Client: What surface does the starting nanobody cover on this bacterial cyclase/dehydrase?

Target: MKVSDCPTTQVEVRIAAGPAEVWSWLLDVDLPARFSTEFQGGGWVEGAEPGLGARFRGRNSHPVAGEWETVSTVTGYEPGRLFAWAVMDVTNPAASWRFELVPDGDGTILRQWAQIGPGPSNLTTIIGSMPEHEEEIVAMRLGELQANMQKTVEGIKALAESGVHAA

Starting nanobody: EVQLVESGGGLVQPGGSLRLSCAASGYTGSAYWSGWYRQAPGKGREFVAAINNIGNTIYADSVKGRFTISRDNSKNTVYLQMNSLRAEDTAVYYCAAILSGQGGGMYWGQGTQVTVSS

In silico complex, binder last:
């Protein structure tokens, strides 16, 4: 598959907590910083409340590259069920992301979904330097995303099951 | 202040070997990708080999089985072992790296000449 095919990957986990509890953690856009060494945190733009069309920043840091930001726009918002966003240009996003919550008895199934492309990113930069290897690079990236997404949903599971509430 | 400095180039006979090194300074973390590219006279720059932050490698078809990319994080250095060299391997070899994150560009070294000639 190529970036222009907008390839996707998904993970899921069952959480022994209700959807409302899990949902409260999903709105903390700073949360991935607890599980990532590169991502340093995020915040809603201009103190915006979560909702369709709201934007949030992601901050990234590297000792040599310095700091840079991403801006994401909420493209889906259904409290207790769906939180989705597009990274950078909403009409040509670098990536698209989604959390879904499905009630499951006294617990919740948390799904995280990601789509690559079709817009510019570090991935399209490396592909541009070796375009004959695009399909191999995309396959490697999907595997990396899936592994990182599994860590994220397991982290959210641990928080939601601990009895600690999101700030 | 990130600098990538290549070394190990030179003149070698067909069938010979060289080991290129790329030392990074002003940089203490892992690159998302590090790689080797080459440019022969009158041609565009072409991909040779790359290694990502978890150790996966990609090689151009023309060098598979002959070249090996590797990394020593303790020395902040990326290597290209070139074996069974051929005249068509003659080029300036450039080291490059992409640091992690969205919107980062490629950093490039100044290049080292490899000449394969009898």
């Amino acid at each position: 598959m190529k970036v222009s095919d907008c390839p996707t990957t998904q993970v899921e986990v069952r959480i022994a907590a209700g959807p409302a509890e899990v949902w409260s953690w999903l709105l903390d856009v700073d949360l991935p910083a607890r599980f990532s060494t590169e991502f340093q945190g995020g915040g809603w733009v201009e103190g915006a409340e979560p909702g369709l069309g709201a934007r949030f920043r992601g901050r990234n840091s590297h000792p040599v590259a310095g700091e840079w930001e991403t801006v994401s726009t909420v493209t889906g918002y259904e409290p207790g069920r769906l939180f989705a966003w597009a990274v950078m240009d909403v009409t040509n996003p670098a990536a698209s992301w989604r959390f879904e919550l499905v009630p499951d008895g006294d617990g919740t199934i948390l799904r995280q979904w990601a789509q690559i492309g079709p817009g510019p990113s570090n991935l399209t930069t490396i592909i541009g330097s070796m375009p004959e290897h695009e399909e191999e690079i995309v396959a490697m990236r999907l595997g990396e995303l899936q592994a990182n997404m599994q860590k994220t949903v397991e982290g959210i599971k641990a928080l939601a099951e601990s009895g600690v509430h999101a700030a | 202040e990130v600098q990538l400095v290549e070394s190990g180039g030179g003149l070698v006979q067909p069938g010979g070997s060289l080991r290129l090194s790329c030392a990074a300074s002003g940089y203490t973390g892992s690159a998302y990708w590090s790689g080797w590219y080459r440019q022969a006279p009158g041609k565009g720059r072409e991909f040779v080999a790359a290694i990502n932050n978890i150790g996966n490698t990609i090689y151009a078809d023309s060098v598979k089985g002959r070249f090996t990319i590797s990394r020593d994080n303790s020395k902040n250095t990326v290597y290209l072992q070139m074996n069974s060299l051929r005249a068509e391997d003659t080029a300036v070899y450039y080291c490059a790296a992409i640091l992690s994150g969205q919107g980062g560009g490629m950093y490039w070294g100044q290049g080292t000449q490899v000449t394969v000639s009898s």

Consultant: Mostly a helical face, where the target's Ile126, Met130, Ile137 and Met140 form a hydrophobic patch bordered by Asn122, Ser129 and Glu144. The binder also reaches the target's loop residue His62. Numbering is sequential along each chain, not by an antibody scheme. All structures and binding outcomes here are computed, not measured.

Client: What does round one's replacement, Q102L in CDR3, do?

Consultant: It is predicted to be neutral. The glutamine has no stable contact, while leucine meets the target's Thr70, Met88 and Ser121 without evident benefit. The parent sequence stays.

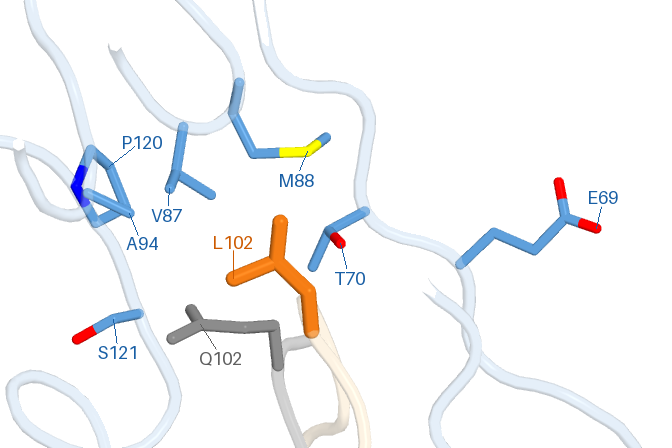
Q102L near target Thr70, Met88 and Ser121, with the old side chain gray, the new one orange and target residues blue. The close-ups each come from a single predicted structure, whose polar contacts are dashed; the discussion ignores those that don't recur across predictions.

Client: And M106P, also in CDR3?

Consultant: That is predicted to be deleterious. Methionine rests against the target's Ser129, whereas the proline variant has no reliable placement. Proline's short reach or backbone constraint may be responsible.

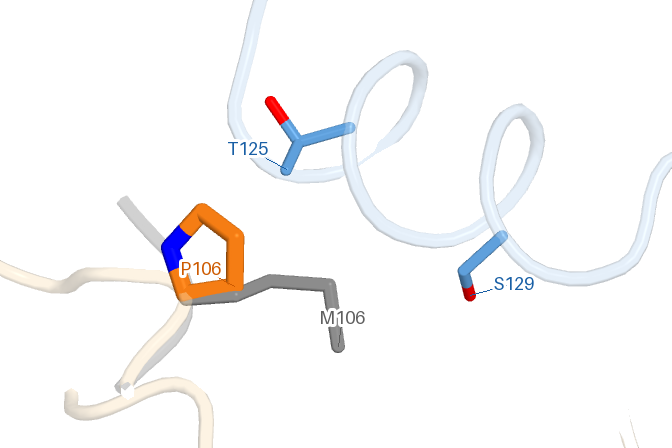
M106P overlaid on the earlier pose, beside target Thr125 and Ser129.

Client: What about W33F in CDR1?

Consultant: It is predicted to diminish binding. Tryptophan spans the target's Ile126 and Met140, and with the smaller ring the binding arrangement becomes uncertain. This parent sequence may depend on that coverage.

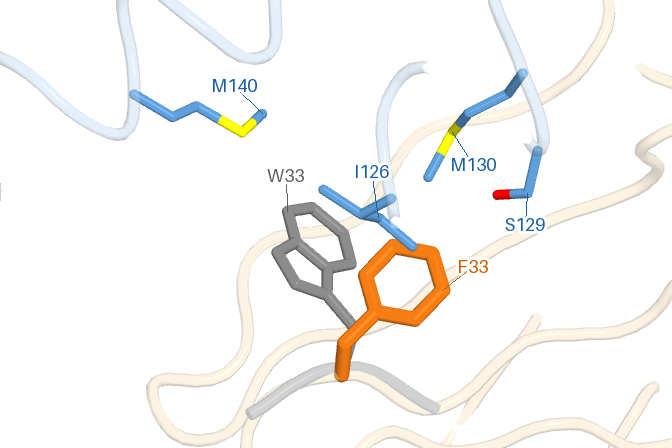
W33F overlaid on the earlier pose, near target Ile126 and Met140.

Client: Suppose S30I, also in CDR1, accompanies W33F?

Consultant: The pair is predicted to be deleterious. The parent's Ser30 backbone hydrogen-bonds to the target's His62, but the variant cannot be placed confidently enough to say what isoleucine does.

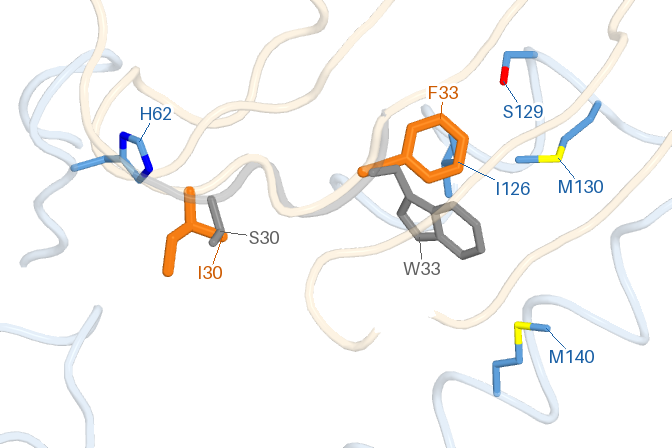
W33F and S30I overlaid on the earlier pose, near target His62, Ile126 and Met140.

Client: How does W33L fare with Y107T in CDR3?

Consultant: Together they are predicted to diminish binding, again with no dependable pose. The binder's Tyr107 has no consistent contact to lose, so I suspect the missing tryptophan, though neither replacement is isolated.

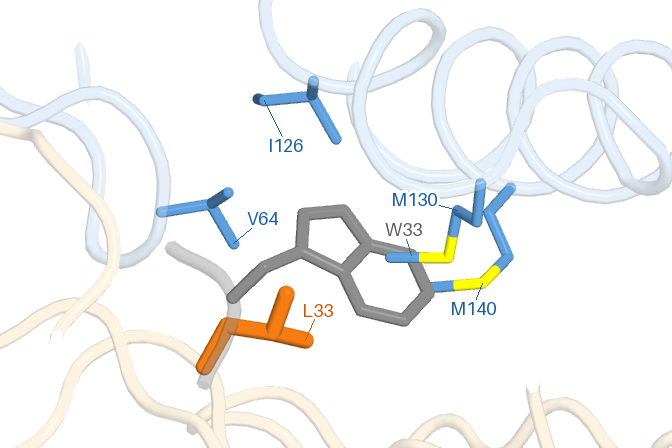
W33L near target Ile126, Met130 and Met140.

Client: What does Q102Y do?

Consultant: It is predicted to be neutral. Glutamine has no lasting contact, and tyrosine only grazes the target's Asn122. The starting design remains the parent sequence.

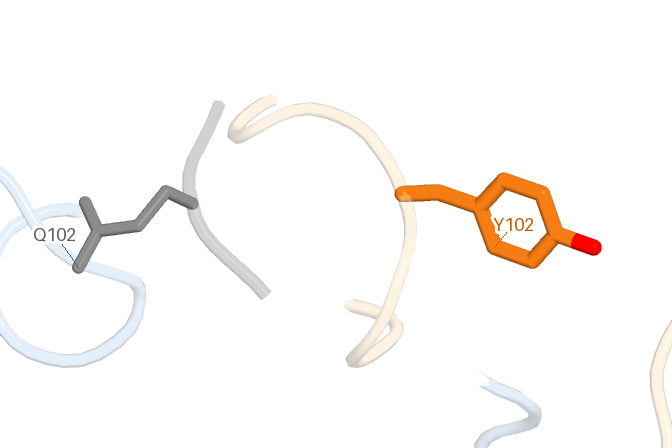
Q102Y with the old binder overlaid on the new pose, and no target residue close enough to draw.

Client: And its neighbor, G101Y?

Consultant: This is predicted to boost binding, and it enters the parent sequence. Glycine offers only a backbone hydrogen bond to the target's Asn122. Tyrosine lies against the target's Ser121, Leu123 and Arg141, probably filling unused space. The binder's Ser100 backbone now bonds to Asn122, and its Gln102 reaches the target's Trp68.

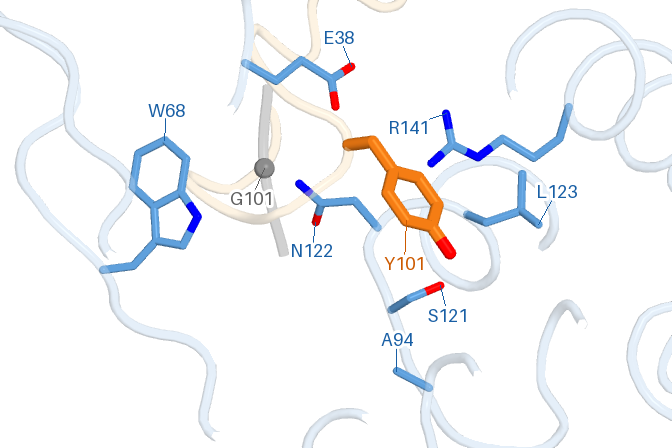
G101Y among target Ser121, Asn122, Leu123 and Arg141.

Client: What happens with N52F in CDR2?

Consultant: It is predicted to be beneficial and is kept. Asparagine's hydrogen bond to the target's Glu144 gives way to a ring against its Ile126, Ile137 and Met140, while the binder's Trp33 leaves Met140. Covering these nonpolar side chains seems worth more than an exposed hydrogen bond.

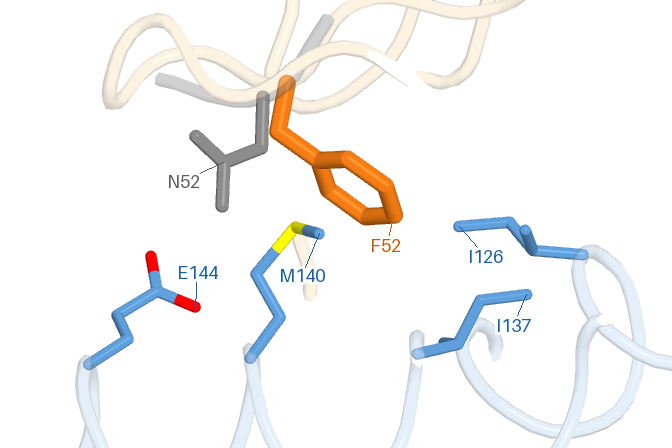
N52F beside target Ile126, Ile137, Met140 and Glu144.

Client: How about Q102Y on this parent, with N53S in CDR2?

Consultant: The pair is predicted to boost binding, so both carry forward. Binder position 53 only brushes the target's Glu144 either way. Gln102 touches the target's Thr70 and bonds through its backbone to Trp68; tyrosine instead covers Thr70 and the strand residues Val87, Ala94 and Ala95. The binder's Tyr101 may have positioned the loop for this, though N53S could also contribute.

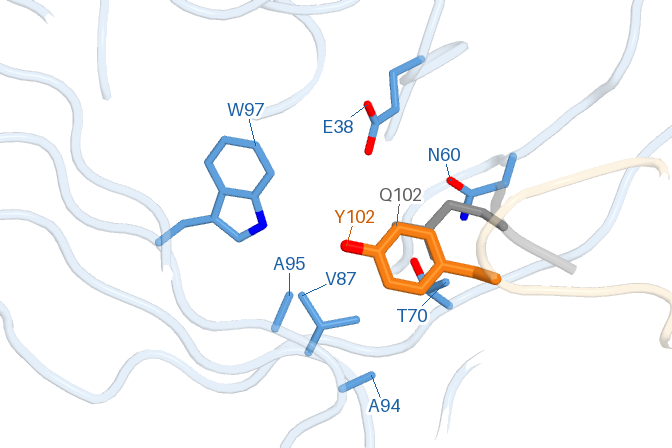
Q102Y against target Thr70, Val87, Ala94 and Ala95.

Client: What of Y32W in CDR1, with G103S and M106F in CDR3?

Consultant: The three are predicted to be beneficial and join the parent sequence. Tryptophan retains tyrosine's contact with the target's Ile126 and a hydrogen bond to Glu144, adding Asn122 and Leu123. Ser103 keeps the backbone bond to the target's Asn122 and adds one to Glu69. Phe106 settles on the target's Thr125, Ile126 and Ser129, where methionine now makes little contact. Some packing is lost elsewhere, and the credit cannot be divided.

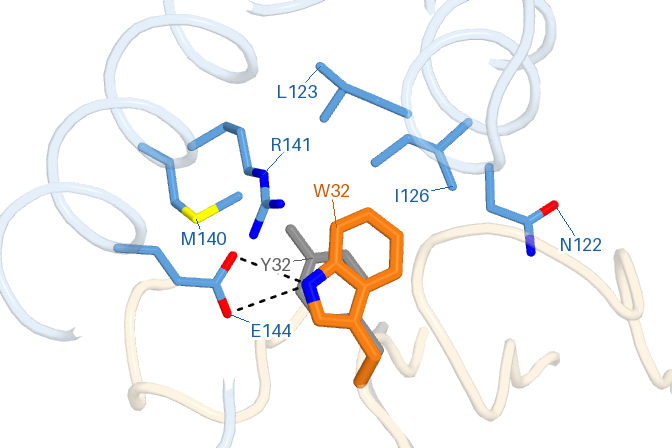
Y32W near target Asn122, Leu123, Ile126 and Glu144.

Client: And S30G with I58F in CDR2?

Consultant: They are predicted to be deleterious. Gly30 forms a backbone bond to the target's His62, which serine only skims, and Phe58 adds the target's Met130 to isoleucine's contacts with His133, Glu136 and Ile137. However, the binder's Tyr27 and Leu99 leave His62, and its Phe106 leaves the target's Ser129. Those losses may outweigh the gains.

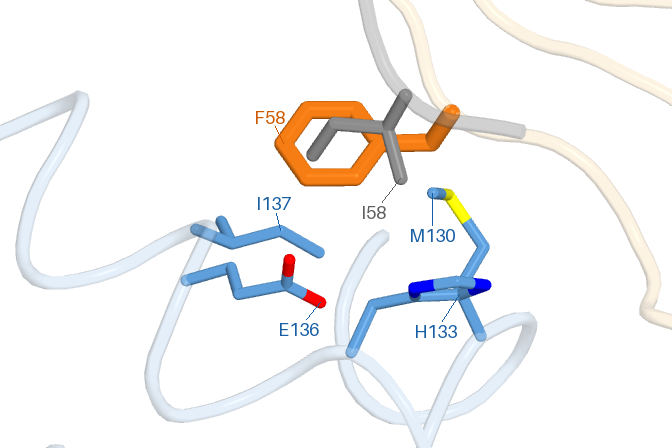
I58F beside target Met130, His133, Glu136 and Ile137.

Client: What do S30T and F106V do together?

Consultant: They are predicted to diminish binding. Thr30 loses serine's faint contact with the target's His62. Val106 scarcely reaches the target's Thr125, abandoning Ile126 and Ser129. As with proline, a short side chain may cover too little of this helix, although the pairing leaves that unproven.

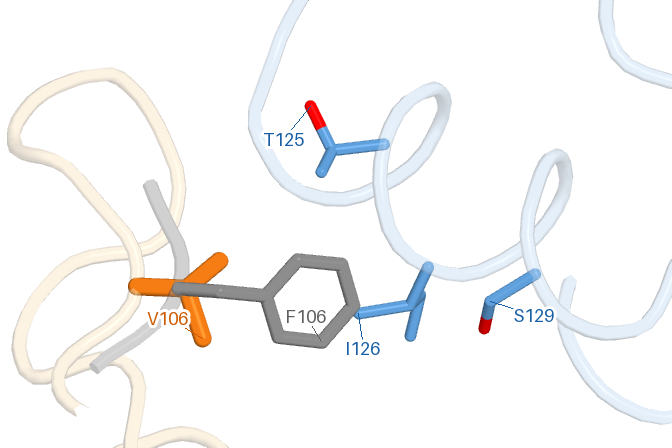
F106V near target Thr125, Ile126 and Ser129.

Client: What if S30I and W33F come with S100N in CDR3?

Consultant: This round is predicted to boost binding, and all three are adopted. Ile30 turns a slight touch on the target's His62 into a backbone bond, and Phe33 keeps tryptophan's current contacts with Ile126 and Met130. Asn100 trades serine's hydrogen bond to the target's Glu69 for packing there and bonds to Asn60 and Ser61. The binder's Tyr102 gains a bond to the target's Trp97, though its Phe106 leaves Ile126. The smaller ring at 33 may now be tolerated because the binder's Phe52 covers Met140.

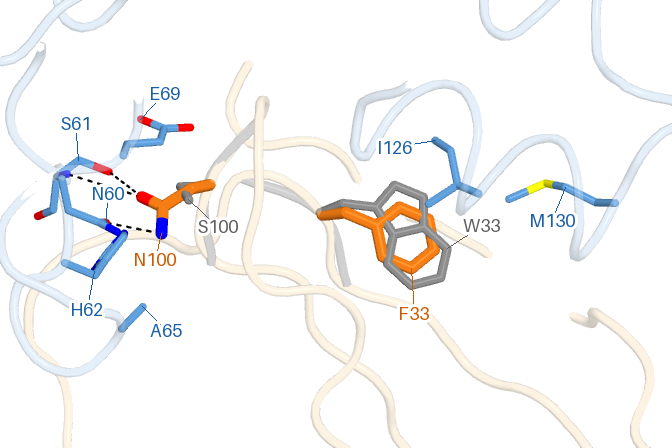
S100N and W33F with target Asn60, Ser61, Glu69, Ile126 and Met130.

Client: How does Y102L fare?

Consultant: It is predicted to be strongly deleterious. Leucine keeps the target's Thr70 and Val87 but loses Ala94, Ala95 and the hydrogen bonds to Glu69 and Trp97. The binder's Ile30 and Asn100 lose bonds too. Tyrosine's ring and hydroxyl apparently anchor the loop in this parent sequence.

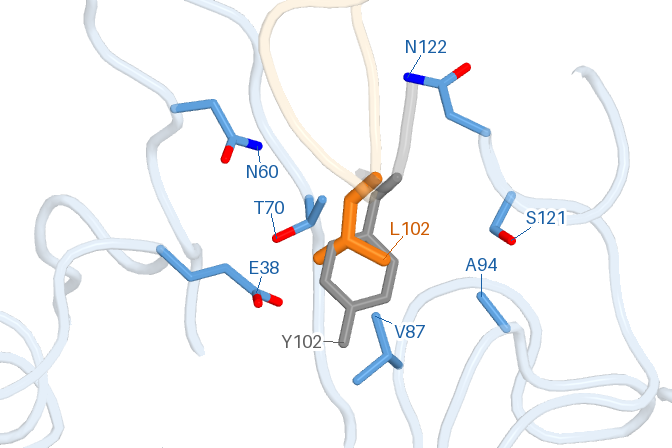
Y102L near target Thr70, Val87 and Ala94.

Client: And F52K with G104Q and Y107H?

Consultant: That combination is predicted to diminish binding sharply. Lys52 keeps the target's Met140 but loses Ile126, and the binder's Ser53 loses a bond to the target's Glu144. Binder positions 104 and 107 make marginal contact at most, before or after. A charge on the hydrophobic patch is the likeliest cause, though it is not isolated.

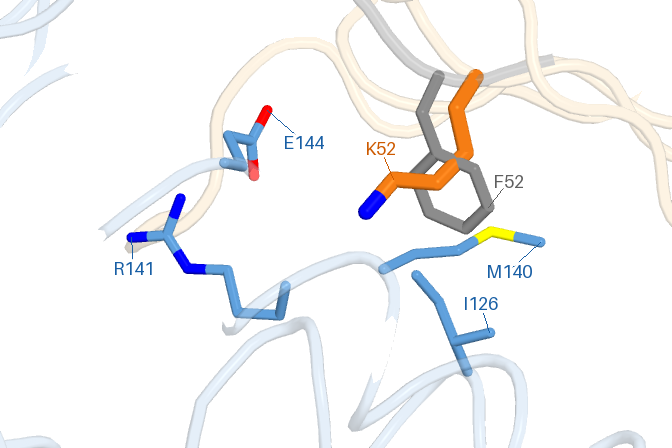
F52K beside target Ile126, Met140 and Glu144.

Client: What about L99T, Y101D and Y102I in CDR3?

Consultant: A large loss of binding is predicted. Thr99 touches the target's Ala65 in place of His62. Asp101 forms a salt bridge with the target's Arg141 but gives up tyrosine's packing on Ser121 and Leu123. Ile102 meets the target's Thr70, Met88 and Ala94, losing Val87, Ala95 and the bonds to Glu69 and Trp97. The salt bridge seemingly cannot offset these combined losses.

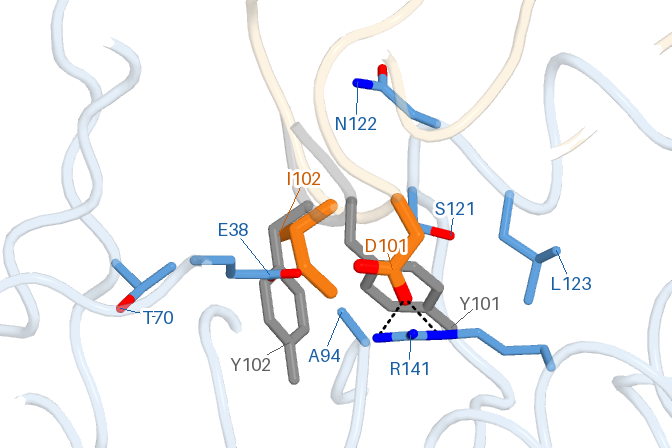
Y102I and Y101D near target Thr70, Ala94, Leu123 and Arg141.

Client: Which design comes out best overall?

Consultant: The parent sequence from round thirteen, carrying S30I, Y32W, W33F, N52F, N53S, S100N, G101Y, Q102Y, G103S and M106F. Its modelled interface is confident, and it is predicted to bind far better than the start.

Best design: EVQLVESGGGLVQPGGSLRLSCAASGYTGIAWFSGWYRQAPGKGREFVAAIFSIGNTIYADSVKGRFTISRDNSKNTVYLQMNSLRAEDTAVYYCAAILNYYSGGFYWGQGTQVTVSS

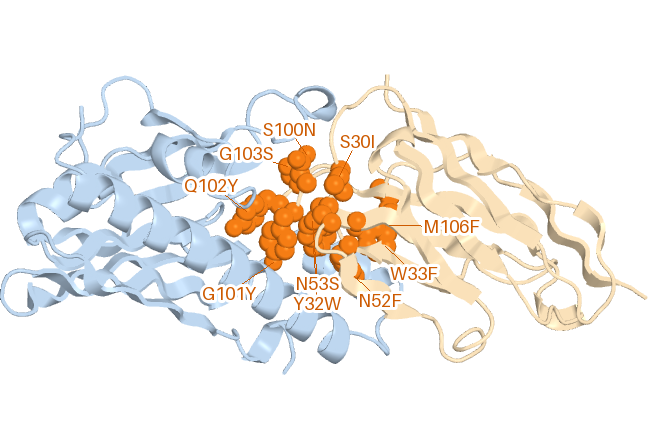
The whole final complex, with the target pale blue, the binder pale orange and side chains that differ from the start as orange spheres.

Client: So what does this target want from a binder?

Consultant: The predictions favor aromatic cover on the helical face: binder Trp32, Phe33 and Phe52 around target Ile126, Met130 and Met140, and binder Phe106 on target Thr125 and Ser129. In CDR3 they favor Tyr101 against target Leu123 and Arg141, and Tyr102 across the strands, bonding to target Trp97. Polar contacts complete the interface, with binder Asn100 reaching target Asn60 and Ser61, and the CDR3 backbone holding target Glu69 and Asn122.

They argue against replacing a seated Tyr102 with an aliphatic residue and, less certainly, against charges at binder positions 52 and 101 or short side chains at 106. Shrinking the binder's Trp33 looks risky until neighboring rings cover the hydrophobic patch.